Engineer: How does a nanobody grip a site that mixes charged side chains, aromatic rings and exposed backbone, when every polar group it buries must give up water? That is the problem posed by 3-dehydroquinate dehydratase.

The target sequence is: MNNILVINGPNLNLLGKREPDIYGNITLENINQKIKLHFKNEDLKIDFFQSNEEGKIIDKIIESEKKYNAIVINPAAYSHYSIAILDAMRSINIPVVEVHLSNIYKREEYRKKSVTAEASLGVISGFGYYGYIMAIEFILNNLVRER

The starting nanobody is: QVQLVESGGGLVQAGDSLRLSCAASGRPDSSLEQGWFRQALGKEREFVAVIFLGNDVTYYTDSVKGRFTISRDNAKNTVYLQMNSLKPEDTAVYYCARATVDDSPYDSAGLDYDYWGQGTQVTVSS

Folding the sequences together gives this model.
Amino acid sequence: MNNILVINGPNLNLLGKREPDIYGNITLENINQKIKLHFKNEDLKIDFFQSNEEGKIIDKIIESEKKYNAIVINPAAYSHYSIAILDAMRSINIPVVEVHLSNIYKREEYRKKSVTAEASLGVISGFGYYGYIMAIEFILNNLVRER
Amino acid sequence: QVQLVESGGGLVQAGDSLRLSCAASGRPDSSLEQGWFRQALGKEREFVAVIFLGNDVTYYTDSVKGRFTISRDNAKNTVYLQMNSLKPEDTAVYYCARATVDDSPYDSAGLDYDYWGQGTQVTVSS
């Protein structure tokens, strides 16, 4: 049985709740449900964590090493500047796959840079909620591969 | 809601300095970043500088690095843009803006900034 942690950074809890006629109405809860449903028949436990606080995300990354086989993280704003989260990701021995809902390479120059990507096993950007599914599929294929 | 008011624009000579201010008022918001953008006549609005409100990390577009400095005064809830060694190509309407969500799903027309000021004109003559 594989245990995977999905971490979502600041303000992702506001998805779909702020001007939904302009920004769409998909919520973080909807995304989490879509992920669970996609993997409902897998021998897999997926836990979800969201925080706006850098320190809580750091603590969650560090404590996860003994509880989980892998992390899927969307650091949101912190991906662009948080050395502290980068260092936390470097400190653990389980793989971390980074996800961005948007294509960060279409945005302002400072958003094109992900500091946290340097500690990520890989980065998936621009596929909306399906990026989480892609990350978890990759993890499952690498964690359950037999010799 | 958050209201943003720019001030400090004007007409100056090349080589002069100006300091723009962006005062924020209203209820606290969940904004993570505040930035300056500019739009020259006949051009698209472009990014100038940003400050992250949690830890004061800053970024600048290449054309203003070393000349412009973004800063803030938490007590006054105000963000500044100090513009030194101004050039005629810096002539534009300057806007301040705040962003709450850094990562929106799909193509959201390219901007995640939720609150915008009305703009202040900066004109740099030769």

Analyst: None of these binders has been made or assayed, so structures and outcomes alike are predictions. Numbering runs sequentially along each chain, not by an antibody scheme. Residues belong to the binder unless called the target's. Each step modifies the template, the best design so far.

Engineer: What about Pro105→Ser + Tyr113→Arg in CDR3? Pro105 rests on target Leu101, and Tyr113 hydrogen-bonds to target Tyr110.

Analyst: The pair is predicted to be damaging, so the template stays. No reliable binding geometry emerges. Serine may loosen the loop, or arginine may be repelled by nearby target arginines.

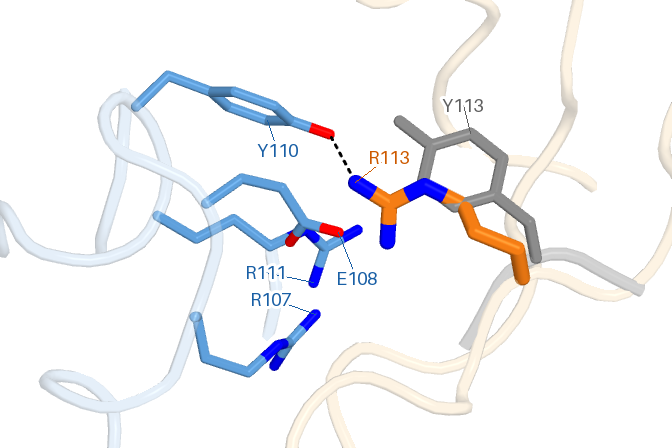
Tyr113→Arg near target Arg107, Glu108, Tyr110 and Arg111, with the old side chain gray, the new one orange and target residues blue. Dashes in these pictures mark polar contacts in a single prediction; the description keeps to bonds found in a majority of the models.

Engineer: And Ser104→Thr + Asp114→Ser? In CDR3, Ser104 grazes target Leu101 and Ser102, while Asp114 forms a salt bridge with target Arg18.

Analyst: This is predicted to be damaging and is dropped. The binder's placement becomes uncertain. Losing the charge pair is a plausible cause, though threonine's branching could also matter.

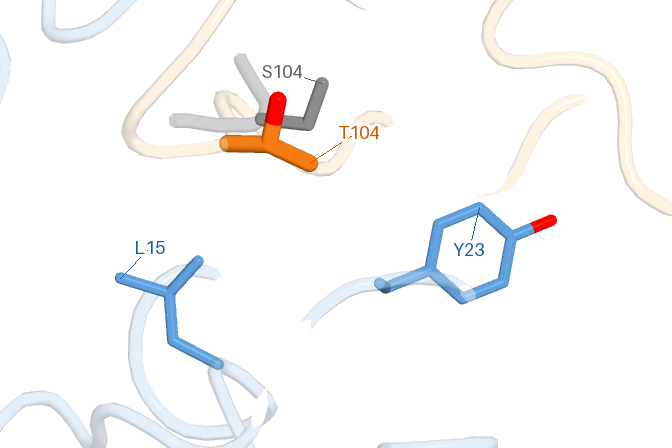
Ser104→Thr with target Leu15 and Tyr23.

Engineer: Take Leu32→Asp + Ser104→Gly. Leu32, in CDR1, lies against target Pro10 and Asn11, and Ser104 has only its light touch.

Analyst: The prediction is severely damaging, with no dependable pose, and the template stands. Aspartate probably pays to shed water where leucine packs readily, and glycine may add unwanted flexibility.

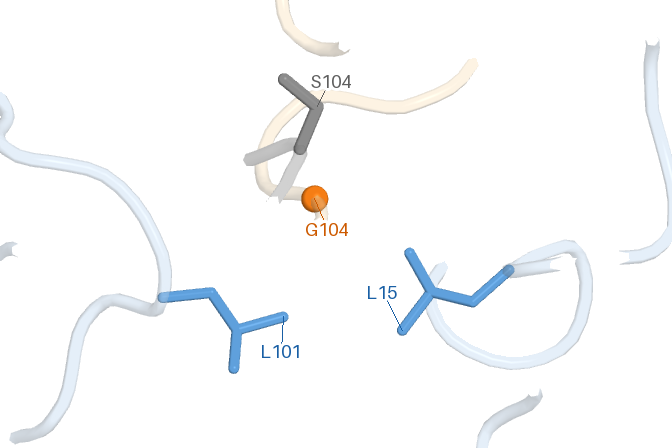
Ser104→Gly with target Leu15 and Leu101.

Engineer: How does Phe52→Thr + Tyr113→Phe fare? Phe52, in CDR2, contacts target Tyr81 and Tyr110, and Tyr113 has its hydrogen bond to the latter.

Analyst: It is predicted to be damaging and goes no further. The modelled complex is too uncertain to read. Threonine likely cannot fill the space between the target rings, but the missing hydroxyl at 113 may contribute.

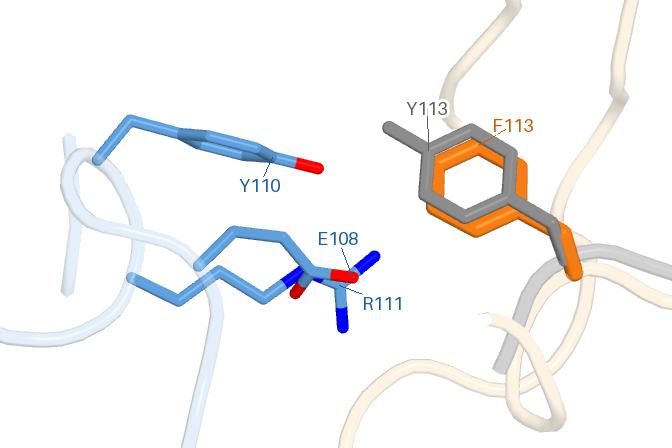
Tyr113→Phe with target Glu108, Tyr110 and Arg111.

Engineer: Consider Ser30→Asp + Asp107→Ala. The backbone of Ser30, in CDR1, bonds to target Asn11, and Asp107, in CDR3, brushes target Lys106.

Analyst: Together they are predicted to be advantageous, and both enter the template. Asp30 keeps the backbone bond, Ala107 settles against target Arg107, and Asp103 gains a salt bridge to that arginine. A small neutral side chain may let CDR3 seat better, though either substitution could be responsible.

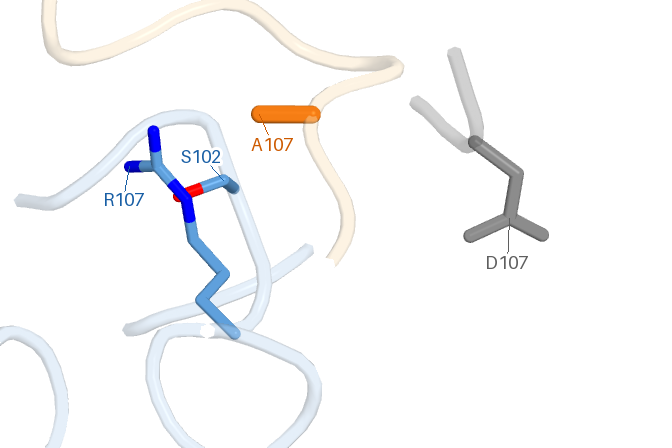
Asp107→Ala with target Ser102 and Arg107, the two binders superimposed.

Engineer: What of Pro105→His + Ala109→Asn? Pro105 sits on target Leu101. Ala109, also in CDR3, shares a backbone hydrogen bond with target Lys106 and packs against target Arg107 and Glu108.

Analyst: These are predicted to be heavily damaging, and neither is kept. There is no trustworthy pose to inspect. Both replacements of Pro105 accompany losses, suggesting that its ring shapes the loop, although asparagine might also fit poorly.

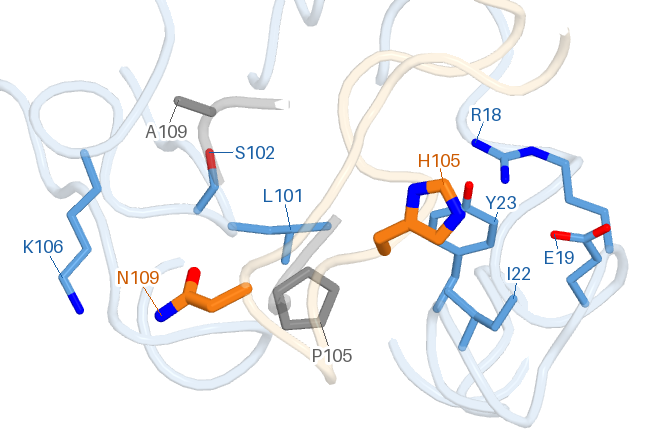
Pro105→His + Ala109→Asn, superimposed on the template, with target Arg18, Glu19, Ile22, Tyr23, Leu101, Ser102 and Lys106.

Engineer: Suppose Asp102→Phe + Tyr113→Asn. Asp102, in CDR3, packs on target Ala76 and Ala77, hydrogen-bonds to target His80 and the Ala77 backbone, and pairs with target Arg107 and Arg111. Tyr113 bonds to target Tyr110.

Analyst: The change is predicted to be damaging, leaving the template as it is. Phe102 lies instead against target Asn11, Leu14, Leu15, Arg18 and Tyr23, while Asn113 makes no lasting contact. The ring may be too large for the aspartate's niche, and its new packing apparently fails to offset the combined losses.

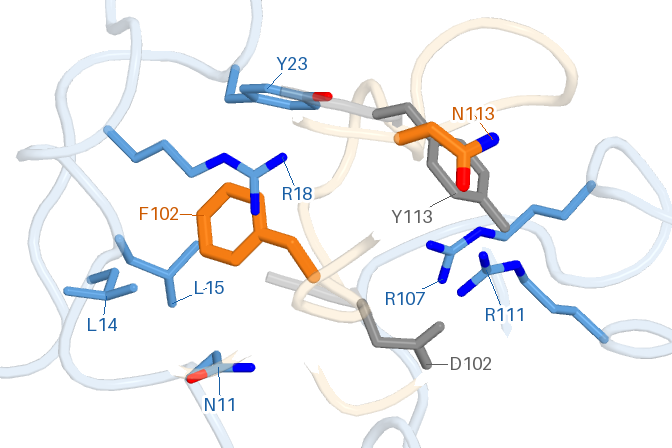
Asp102→Phe + Tyr113→Asn with target Asn11, Leu14, Leu15, Arg18, Tyr23, Arg107 and Arg111.

Engineer: And Glu33→Ala + Asp102→Ile? Glu33, in CDR1, packs on and hydrogen-bonds to target Tyr110. Both old acids form salt bridges with target Arg111.

Analyst: That is predicted to be very damaging and is discarded. The binder finds no convincing position. Removing both acids may leave target Arg111 poorly compensated in the interface.

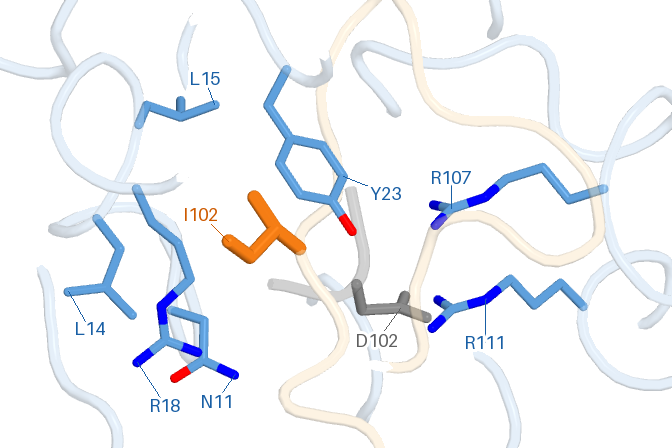
Asp102→Ile with target Asn11, Leu14, Leu15, Arg18, Tyr23, Arg107 and Arg111.

Engineer: What happens with Glu33→Trp + Tyr113→Phe? Both old residues hydrogen-bond to target Tyr110, and Glu33 also pairs with target Arg111.

Analyst: A strongly damaging effect is predicted, so the template holds. No reliable complex forms in the model. Neither replacement can offer the original side-chain oxygen, and tryptophan may also crowd the site.

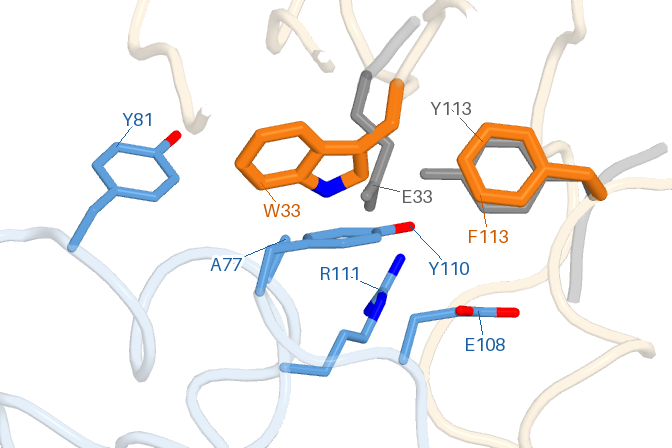
Glu33→Trp + Tyr113→Phe with target Ala77, Tyr81, Glu108, Tyr110 and Arg111.

Engineer: Now Leu32→Gly + Asp103→Arg. Leu32 covers target Pro10, Asn11 and Ala77. Asp103, in CDR3, bonds to target Asn74, Ser102 and the backbone of Leu101 and Ser102, packs on target His100, and pairs with target Arg107.

Analyst: This is predicted to be severely damaging and is set aside. The pose is unresolved. Arginine reverses the charge in a pocket that seems suited to a short carboxylate, while glycine removes the leucine's packing. Either could suffice.

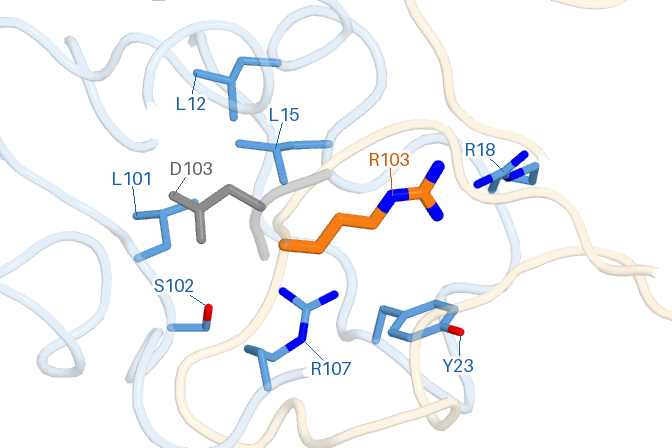
Asp103→Arg with target Leu12, Leu15, Arg18, Tyr23, Leu101, Ser102 and Arg107.

Engineer: How about Glu33→Ala + Ala107→Gly? Glu33 engages target Tyr110 and Arg111, and Ala107 leans on target Arg107.

Analyst: Prediction makes this highly damaging, and it is not adopted. No credible arrangement appears. Every variant lacking Glu33 fares badly, whatever the partner substitution, which implicates the glutamate without isolating it.

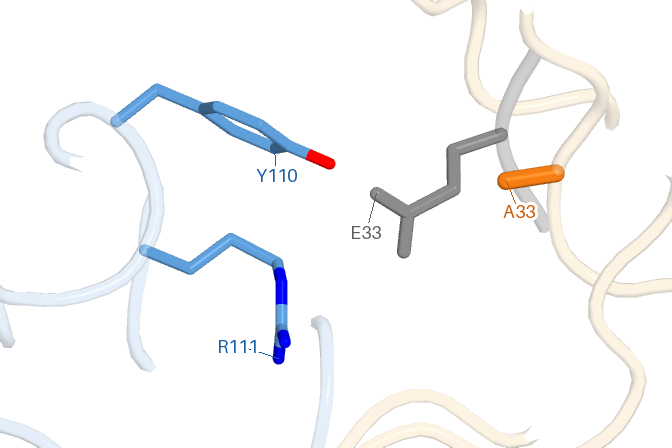
Glu33→Ala with target Tyr110 and Arg111.

Engineer: Consider Ala109→Pro + Tyr115→Gly. Ala109 has its backbone bond to target Lys106 and lies against target Arg107 and Glu108. Tyr115, in CDR3, makes no steady target contact.

Analyst: The pair is predicted to be advantageous and becomes part of the template. Pro109 only skims target Lys106 and Glu108, and Gly115 stays clear. Elsewhere Asp30 pairs with target Arg18, framework Phe37 meets target Glu108, and Phe52 reaches target Ala77, while Asp102 loses its target Arg107 salt bridge and Ala77 backbone bond. The local contacts do not explain the gain, which may come from a reshaped loop.

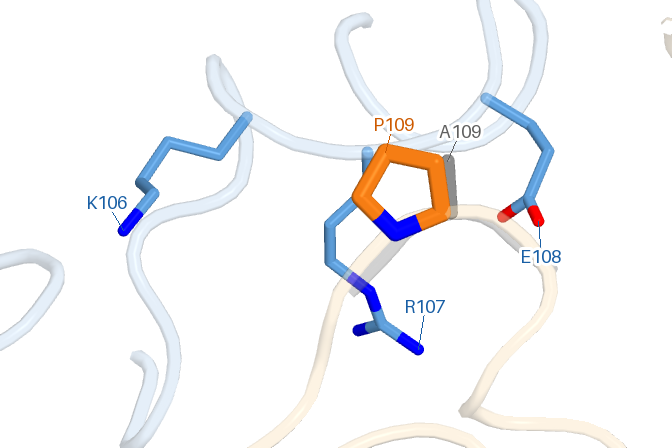
Ala109→Pro with target Lys106, Arg107 and Glu108.

Engineer: What about Asn55→Gln + Tyr106→Lys? Asn55, in CDR2, touches target Tyr81, and Tyr106, in CDR3, touches target Gly24.

Analyst: Both go into the template, since the combination is predicted to be advantageous. Gln55 keeps its packing and adds a hydrogen bond to target Glu54. Lys106 bonds to the target Asp21 backbone and lies along target Tyr23 and Gly24. Long, flexible polar side chains plausibly reach partners that the old ones miss.

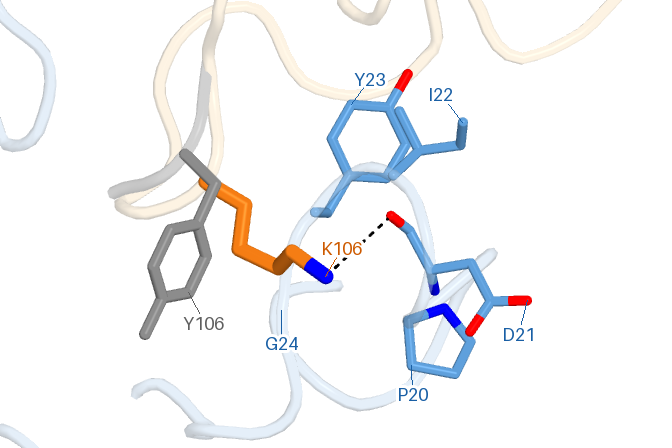
Tyr106→Lys with target Pro20, Asp21, Ile22, Tyr23 and Gly24.

Engineer: And Asp102→Leu + Tyr113→Met? Asp102 packs on target Ala76 and Ala77, bonds to target His80 and pairs with target Arg111. Tyr113 bonds to target Tyr110.

Analyst: These are predicted to be tolerated, about level with the template, which is retained. Leu102 packs on target Ala77 and Arg111 and keeps the backbone bonds to target Arg107 and Arg111. Met113 makes only glancing contacts. Leucine, close to aspartate in shape, may fit where phenylalanine does not. Neither the charge at 102 nor the hydroxyl at 113 seems essential in this template.

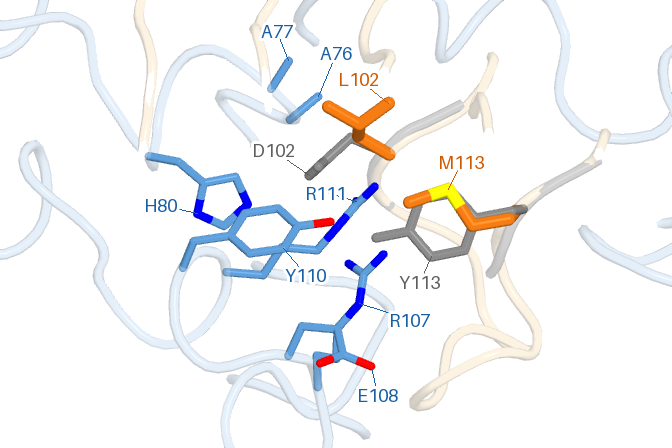
Asp102→Leu + Tyr113→Met with target Ala76, Ala77, His80, Arg107, Glu108, Tyr110 and Arg111.

Engineer: Take Asp30→Trp + Val101→Tyr. Asp30 bonds through its backbone to target Asn11 and pairs with target Arg18. Val101, in CDR3, packs on target Leu15 and Tyr23, with a backbone bond to the latter.

Analyst: The result is predicted to be damaging, and the template is unchanged. Trp30 lies on target Leu14 and Arg18, and Tyr101 bonds to the backbone of target Leu14, Leu15 and Arg18. However, the Asp30 salt bridge disappears, as do the bonds from position 101 to target Tyr23 and from Lys106 to target Asp21. The added bulk may not repay those losses.

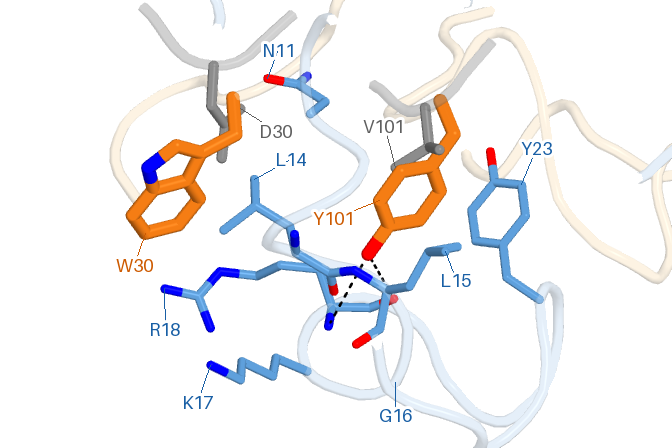
Asp30→Trp + Val101→Tyr with target Asn11, Leu14, Leu15, Gly16, Lys17, Arg18 and Tyr23.

Engineer: How does Tyr59→Phe + Ser104→Tyr fare? Tyr59, in CDR2, bonds to the target His80 backbone and packs on target Tyr110. Ser104 now touches target Tyr23.

Analyst: It is predicted to be advantageous, and both are carried forward. Phe59 keeps the packing without the hydrogen bond, and Tyr104 spreads over target Ile22 and Tyr23. Lys106 lets go of target Asp21 and Tyr23, and Asp102 loses its backbone bond to target Arg111. A ring may cover this nonpolar patch as serine, threonine and glycine cannot, though Phe59 could share the credit.

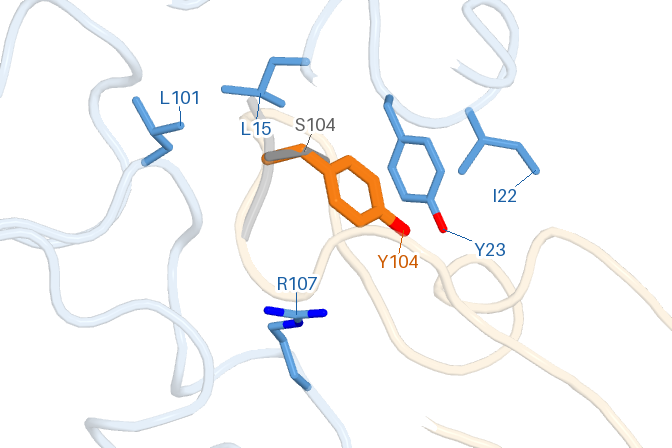
Ser104→Tyr with target Leu15, Ile22, Tyr23, Leu101 and Arg107.

Engineer: Which design is best overall?

Analyst: That template, predicted to be far better than the start and modelled with a confident interface. It carries Ser30→Asp + Asn55→Gln + Tyr59→Phe + Ser104→Tyr + Tyr106→Lys + Asp107→Ala + Ala109→Pro + Tyr115→Gly.

Its sequence is: QVQLVESGGGLVQAGDSLRLSCAASGRPDDSLEQGWFRQALGKEREFVAVIFLGQDVTFYTDSVKGRFTISRDNAKNTVYLQMNSLKPEDTAVYYCARATVDDYPKASPGLDYDGWGQGTQVTVSS

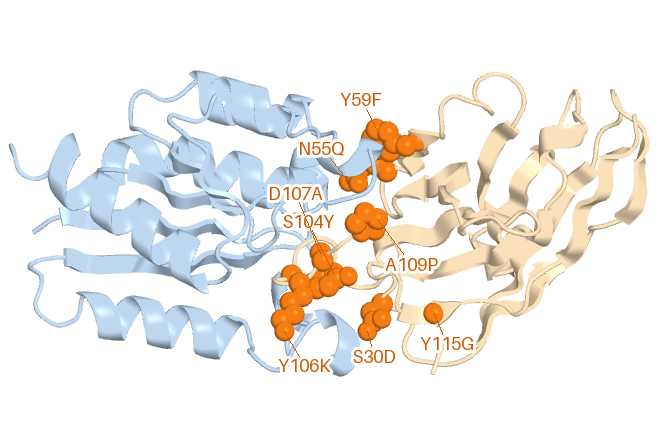
The whole final complex, with the target pale blue, the binder pale orange and side chains that differ from the start as orange spheres.

Engineer: What does this target want from a binder?

Analyst: The predictions favor well-placed acids: Glu33 at target Tyr110 and Arg111, Asp103 in the pocket by target Asn74 and Ser102, Asp30 at target Arg18, and Asp112 between the target's Arg107 and Arg111. Position 102 accepts aspartate or, alongside Met113, leucine.

Around these, they favor nonpolar packing: Leu32 on target Pro10, Phe52 and Phe59 on target Tyr110, Val101 and Tyr104 on target Tyr23, and Pro105 on target Leu101. Compact Ala107 and Pro109 suit the surface near target Arg107, and Gln55 ends up bonding to target Tyr78 and Tyr81.

They disfavor replacing Glu33, Leu32 or Pro105, shrinking Phe52, putting arginine at 103 or 113, and adding large rings at 30, 101 or 102. Because every step pairs substitutions, each single-position preference remains an inference.